A protein surface built largely from loops of proline, glycine and small polar residues gives a binder few big side chains to hold. The binder has to reconcile two kinds of chemistry, covering nonpolar rings while finding partners for backbone groups that would otherwise bond to water. That is the problem at this site on a serine/threonine protein kinase from Mycobacterium sp., approached here with a 63-residue minibinder.

The target sequence, possibly a single domain of the kinase: MTEPPINEPPPAETITYEFHDASVPPPYHRSFVLTFDSDRARIVVDSYGQVLAEQTAPMNTGLWQQVAGSIPRDLVVQEPAEGCTGGTGFTVSVAEGGAVSFALSGSECGGANSNAAERLADWVAPVRALFPPMDQLAPDG

The starting binder: QLYSPPLGKMLEHMLEWYEPKSKKEARQILLEHFRNDPEKFGVKSEEEMEAVAEEFVEEYFSR

The two are predicted to dock like this:
């Protein structure tokens, strides 16, 4: 069951984690997208859509198996009653064979979804640690 | 003064960006940000957050 001989390669699992920073002035705003699969991880840092940094790193088999096997699929995310000024956002998605098979998004505001946000951040932290701290990767302007 | 010069500069940029119409609105904006991400602003306790927000907003609107 390797690659089909007459069409596309076997499905590959790709995981994307996004952190959406709060509404602060652009010099202090740092959102990022972390995309990873069994081969590599990539981080893209932006301020309101303007890319500030982009790096890739190799993924090792042990780390991949750990994070891909422990995606916190049981998280419950509640819709906040209203948004708040200092709220942040989080998104995680899994693509298999180019198709999204799992997706979860939410916002952390005024304590809402704090547990979900923390569990997602803790889960992805070993992949994030492949890259420098934010103050080295994309220092404040 | 209850805030460092770098924090004061960041808070100045925050208020310039948000353009609050009153001291009350300005304090609310800062406090919401402090409570959601205290590490970004280097504030540690609710008491410190309230004191820093009050002092900075009073200074900002006195200009």
């Amino acid at each position: 069951m390797t690659e089909p001989p007459i069409n596309e390669p076997p499905p590959a699992e790709t995981i994307t984690y996004e952190f959406h920073d709060a509404s602060v002035p652009p010099p202090y705003h740092r959102s990022f997208v972390l995309t990873f699969d069994s081969d590599r991880a990539r981080i893209v840092v932006d301020s309101y859509g303007q890319v500030l940094a982009e790096q890739t790193a190799p993924m090792n088999t042990g780390l991949w198996q750990q994070v891909a096997g422990s995606i916190p699929r049981d998280l419950v995310v509640q819709e906040p009653a209203e948004g708040c000024t200092g709220g942040t956002g989080f998104t995680v998605s899994v693509a298999e064979g180019g198709a999204v098979s799992f997706a979860l998004s939410g916002s952390e505001c005024g304590g809402a979804n704090s547990n979900a946000a923390e569990r997602l951040a803790d889960w992805v932290a070993p992949v994030r640690a492949l890259f420098p701290p934010m103050d080295q990767l994309a220092p404040d302007g | 003064q209850l805030y460092s010069p770098p924090l004061g500069k960041m808070l100045e940029h925050m208020l310039e960006w948000y353009e609050p119409k009153s001291k009350k609105e300005a304090r609310q904006i800062l406090l919401e940000h402090f409570r959601n991400d205290p590490e970004k602003f280097g504030v540690k306790s609710e008491e410190e957050m309230e004191a820093v927000a009050e002092e900075f907003v009073e200074e900002y609107f006195s200009r």

All structures and binding outcomes here are computed, and none has been checked by experiment.

At the start, the binder's first helix lays Met10, His13, Met14, Trp17 and Tyr18 along the target stretch from Ser23 to Tyr28. Its second helix brings Glu32, His33 and Asn36 to the target loop around Thr85 and Gly86, and its loop residues Asp37 and Lys40 lie near target Asp21. Each step applies one or more swaps to the parent sequence, meaning the best design so far.

With H13A in place in the first helix, the binder is predicted to roughly match the parent sequence. His13 rests against target Tyr28 and hydrogen-bonds to it. Alanine gives up the bond but touches target Pro25 as well as Tyr28, while binder Asn36 and Lys40 pick up contacts with target Gly87 and Val24, respectively. The gains may offset the loss, and the swap is not kept.

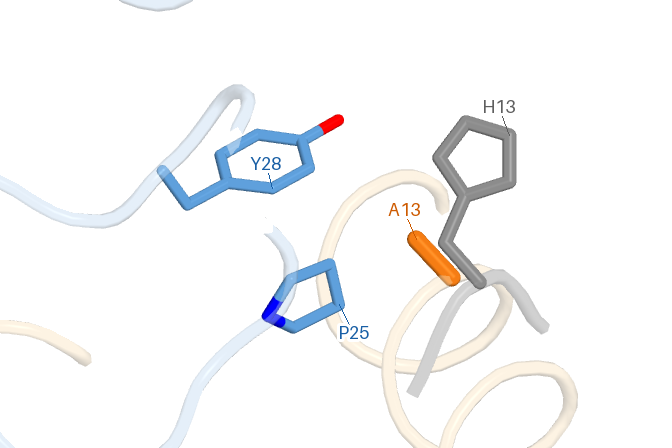
H13A beside target Pro25 and Tyr28, with the old side chain in gray, the new one in orange and target residues in blue. Only one of the repeated predictions is pictured each time, with dashes for its possible hydrogen bonds; only those that persist from model to model count as bonds in the text.

Predicted binding by the H13I variant trails that of the parent sequence. Like alanine, isoleucine meets target Pro25 and Tyr28 without a hydrogen bond, and binder His33 also loses touch with target Thr85. Since alanine is tolerated, the branched bulk is a likelier cause than the missing bond alone. His13 stays.

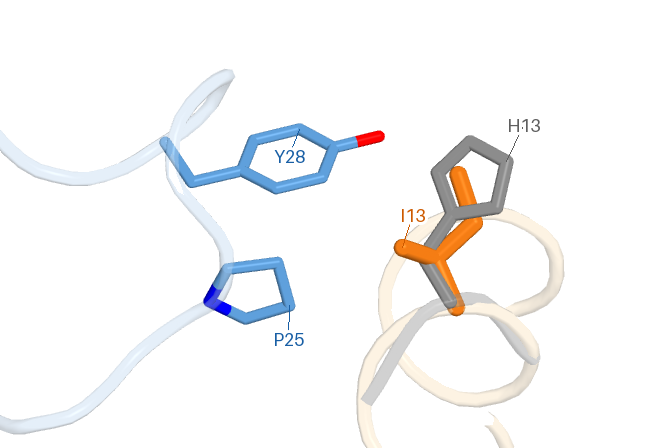
H13I beside target Pro25 and Tyr28.

Next comes Y18F/E32K/N36A, expected to bind far more loosely than the parent sequence. In the parent, binder Tyr18 hydrogen-bonds to the backbone of target Ser23, Glu32 to the side chain and backbone of target Thr85, and Asn36 to the backbone of target Gly86 and Gly110. The variant cannot be placed reliably and is dropped. Stripping away these polar groups plausibly explains why, though no single swap can be blamed.

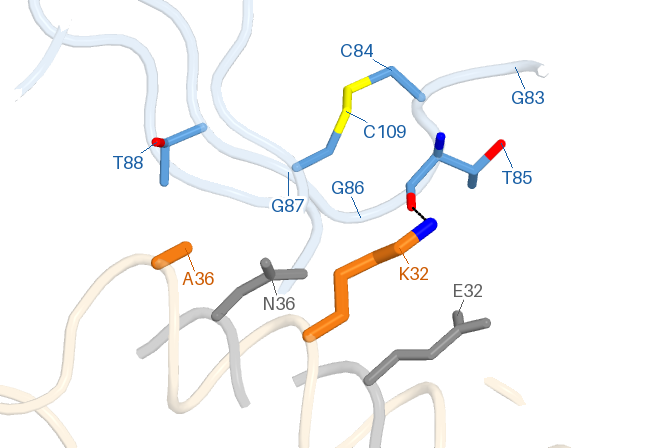
N36A and E32K with the target loop from Gly83 to Thr88 and target Cys109.

Once W17I/I29L/E32L is made, the binder is predicted to grip the target far more loosely than the parent sequence does. Binder Trp17 spreads across target Ser23, Val24, Pro25, Pro26 and Tyr48, whereas Ile29, in the second helix, only grazes target Thr85. The variant loses both the broad ring and the hydrogen bonds of Glu32, so their effects cannot be separated. It has no dependable bound arrangement and is set aside.

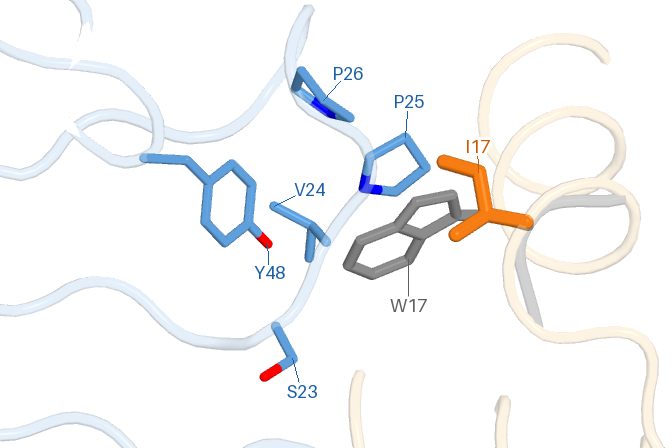
W17I laid onto the earlier design's pose, with target Ser23 to Pro26 and Tyr48.

If N36D is applied to the second helix, modelled binding goes down. Aspartate leaves target Gly86 and Gly110 for Gly87 and Thr88, hydrogen-bonding to the latter but sitting near the like charge of target Glu108. Binder Trp17 and Glu32 also lose some packing. Charge repulsion and the loss of the amide's hydrogen-bond donor may both contribute, and Asn36 is retained.

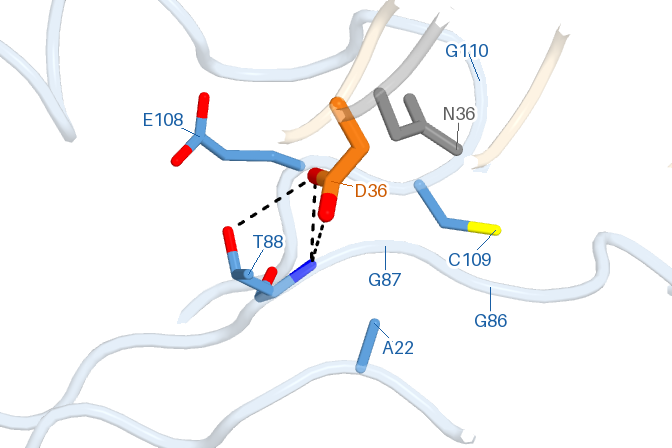
N36D among target Gly86 to Thr88 and Glu108 to Gly110.

With W17L in place, the binder is predicted to underperform the parent sequence by a wide margin. Leucine makes no lasting contact where tryptophan covers target Ser23 to Pro26 and Tyr48, and the whole binder docks differently. Hydrophobicity alone seems insufficient here, perhaps because proline rings pack especially well against a flat aromatic face. The swap is discarded.

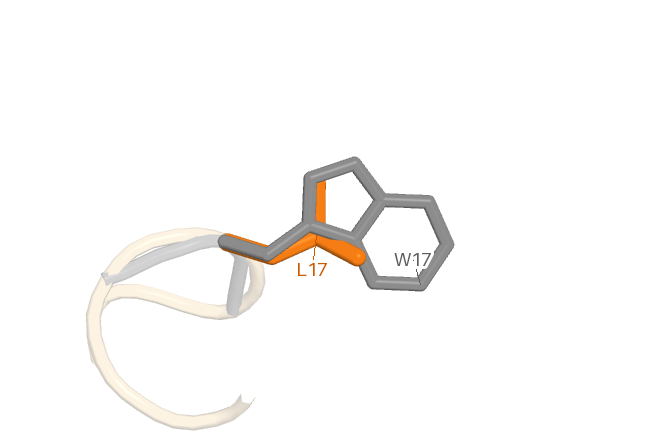
W17L with the old binder laid onto the new pose and no target residue near enough to draw.

Computed binding by the Y18L variant falls far behind that of the parent sequence. Binder Tyr18 bonds to the backbone of target Ser23 and leans on Thr85, linking two target loops. Leucine merely brushes Ser23, and binder His33 slips off Thr85. Tyrosine stays, probably because it offers a reach and a hydroxyl that leucine lacks.

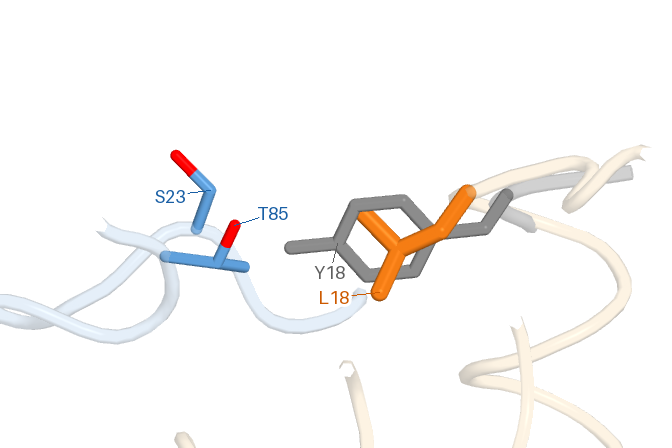
Y18L with target Ser23 and Thr85.

The next step is M10F/W17F/E32D, expected to bind more tightly than the parent sequence. Binder Phe10 keeps methionine's contact with target Tyr28 and adds Val24. Binder Phe17 still covers target Val24, Pro25 and Pro26 while releasing Ser23 and Tyr48, and the shorter Asp32 touches target Thr85 without glutamate's hydrogen bonds. Elsewhere, binder His33 leaves Thr85, and Asp37 no longer sits close to the like charge of target Asp21. Better aromatic packing may outweigh the losses, but the credit belongs to the set, which becomes the parent sequence.

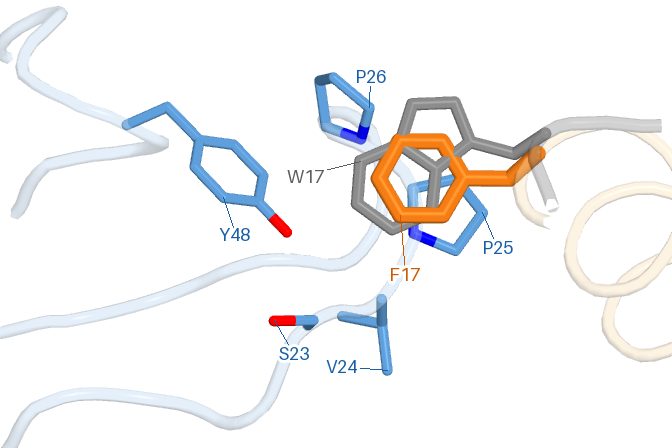
W17F against target Ser23 to Pro26 and Tyr48.

Once N36Y is made, the modelled grip is looser than that of the parent sequence. In this parent, binder Asn36 hydrogen-bonds to the backbone of target Thr85 and Gly110. Tyrosine lies against target Gly86 and Gly87 without those bonds, and binder Phe10 loses target Val24. A small neutral amide appears to suit this exposed backbone better than a ring, so Asn36 remains.

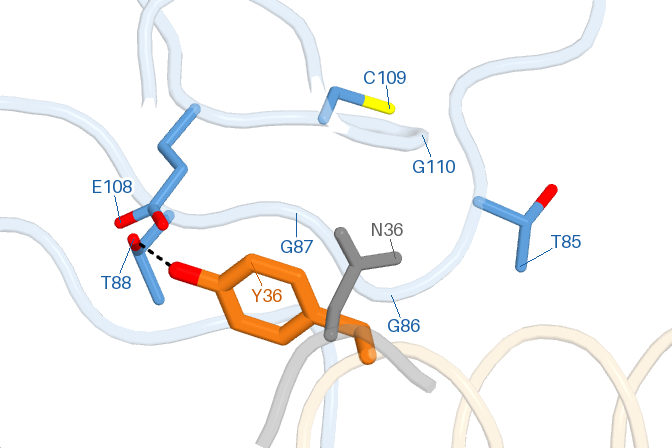
N36Y among target Thr85 to Thr88 and Glu108 to Gly110.

If F17N is applied, predicted binding drops sharply. The ring covering target Val24, Pro25 and Pro26 gives way to a small polar amide, and no trustworthy complex emerges. Asparagine is presumably a poor cover for this nonpolar patch, and the parent is unchanged.

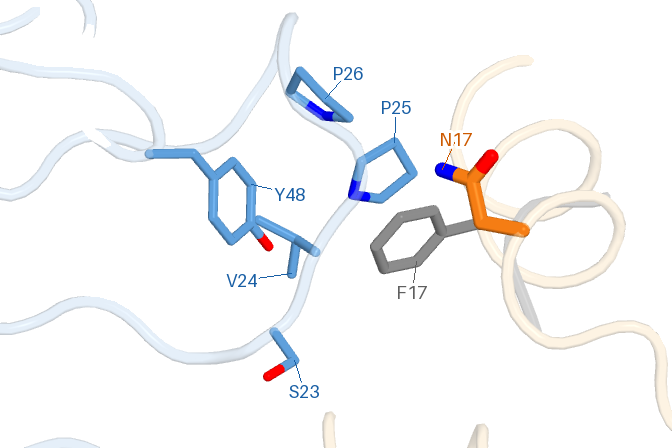
F17N laid onto the earlier design's pose, with target Ser23 to Pro26 and Tyr48.

With F17I in place, the binder is expected to do far worse than the parent sequence. Isoleucine offers a nonpolar side chain to the same target valine and prolines, yet the binder's placement is again uncertain. Taken with the leucine result, this points to a need for aromatic shape. Phe17 is kept.

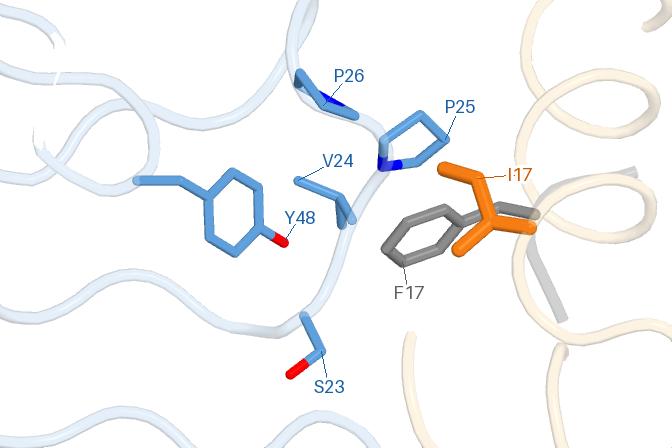
F17I laid onto the earlier design's pose, with target Ser23 to Pro26 and Tyr48.

Modelled binding by the F10W variant lags far behind that of the parent sequence. Binder Phe10 fits against target Val24 and Tyr28, whereas the tryptophan variant finds no convincing way to dock. The larger ring may be harder to accommodate, though there are no reliable new contacts to confirm it. The swap is not adopted.

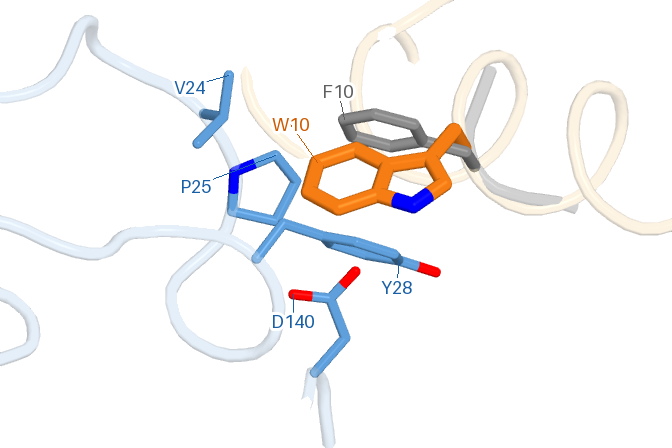
F10W laid onto the earlier design's pose, with target Val24, Pro25, Tyr28 and Asp140.

Now H13A is tried on the current parent sequence, and the prediction is tighter binding. Alanine gives up histidine's bond and packing with target Tyr28 and settles on Pro25. Binder Asn36 gains contact with target Cys109, and Lys40 bonds to the backbone of target Tyr28, although binder Asp37 again approaches target Asp21. A small residue may let the remodelled helix seat better. The swap is carried forward, showing that a once neutral change can be worth retesting after its neighbours change.

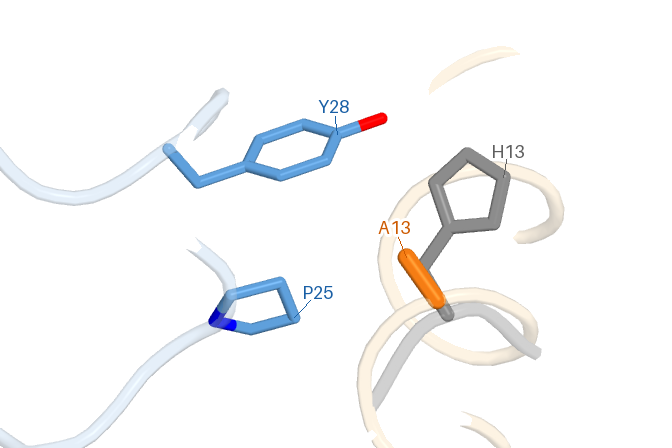
H13A with target Pro25 and Tyr28.

Once K40R is made in the binder's loop, the design is predicted to hold the target more tightly than the parent sequence does. Arginine preserves lysine's salt bridge to target Asp21, its contact with Val24 and its bond to the Tyr28 backbone. Those unchanged partners do not explain the gain. The broad guanidinium group may engage them better, and it may help that binder Asp37 is no longer close to Asp21. Arg40 joins the parent sequence.

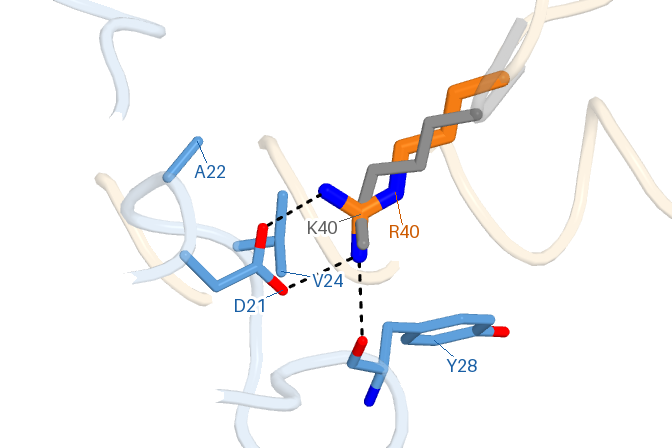
K40R with target Asp21, Ala22, Val24 and Tyr28.

If F10L/A13H/F17W is applied, computed binding goes down. Binder His13 regains its bond to target Tyr28 and Trp17 reaches target Tyr48, but neither Leu10 nor Trp17 holds target Val24. Binder Arg40 also loses its backbone hydrogen bond. Reduced cover of Val24 is a plausible cost, though the swaps are not separated here, and none is kept.

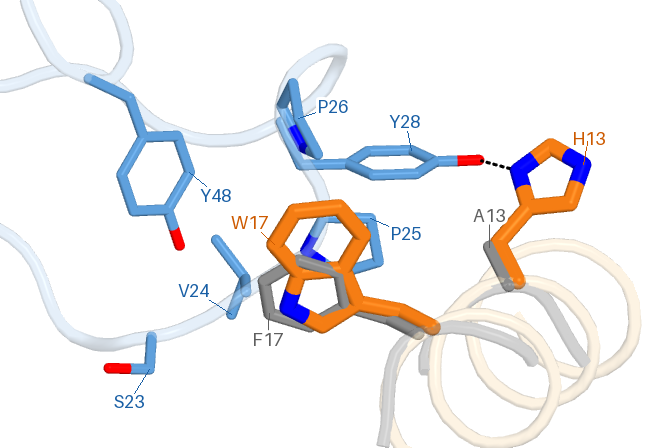
F17W and A13H with target Ser23 to Pro26, Tyr28 and Tyr48.

With H33Y in place in the second helix, the binder is predicted to fall far short of the parent sequence. His33 sits against target Gly86, while tyrosine contacts target Val24 instead. The longer side chain may not fit beside the glycine loop, so histidine remains.

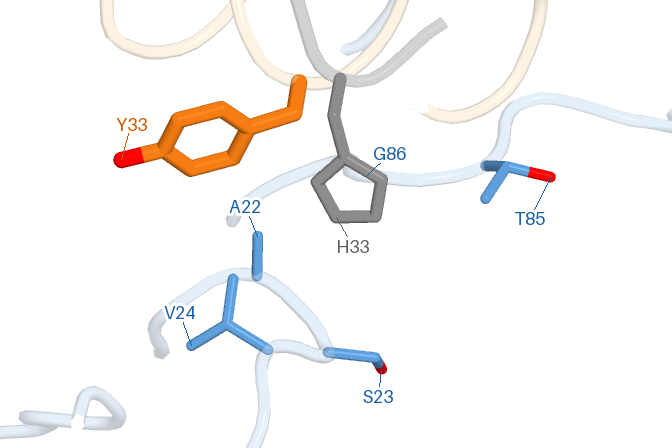
H33Y with target Ala22 to Val24, Thr85 and Gly86.

Predicted binding by the F10W variant, now made alongside Ala13 and Arg40, trails that of the parent sequence. This time tryptophan touches target Val24 and Tyr28 just as phenylalanine does, so the contacts do not account for the decline. The larger ring is disfavored in both backgrounds, and Phe10 stays.

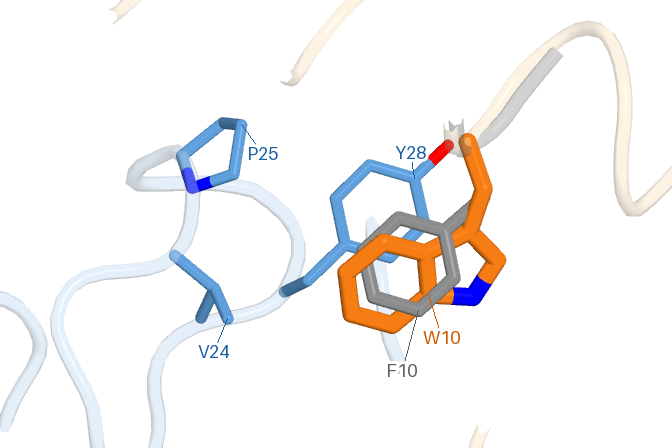
F10W with target Val24, Pro25 and Tyr28.

The best design overall carries M10F/H13A/W17F/E32D/K40R. It is predicted to bind far better than the starting binder, and its interface is modelled with confidence.

Its sequence: QLYSPPLGKFLEAMLEFYEPKSKKEARQILLDHFRNDPERFGVKSEEEMEAVAEEFVEEYFSR

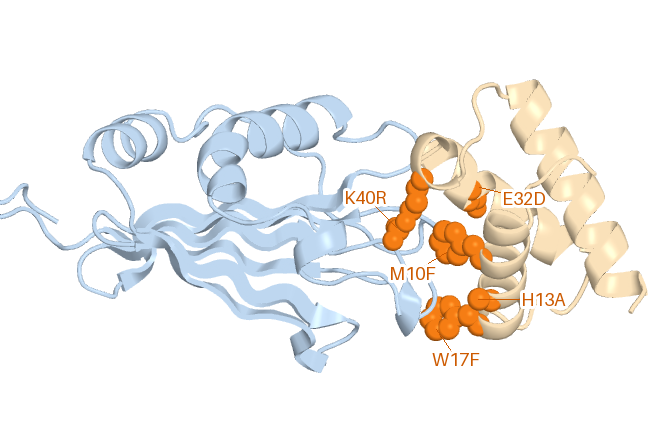
The whole final complex, with the target in pale blue, the binder in pale orange and side chains that differ from the start as orange spheres.

The predictions favor a binder that covers the target's Val24, Pro25, Pro26 and Tyr28 with aromatic rings of moderate size. Binder position 17 needs an aromatic face, with phenylalanine in the best design and tryptophan also workable. Position 10 prefers phenylalanine to tryptophan. Between these two rings, alanine does better than histidine at position 13, while Met14, which is never varied, adds nonpolar contact.

Around that patch, the predictions favor side chains that bond to exposed target backbone: tyrosine at binder position 18 for Ser23, a neutral amide at 36 for Thr85 and Gly110, and arginine at 40, which also pairs with target Asp21. Histidine at binder position 33 suits target Gly86, and aspartate at 32 is acceptable without hydrogen bonds. The swaps to avoid are aliphatic or small polar residues at 17, leucine at 18, isoleucine at 13, larger rings at 10 or 33, and either tyrosine or a negative charge at 36, close to target Glu108.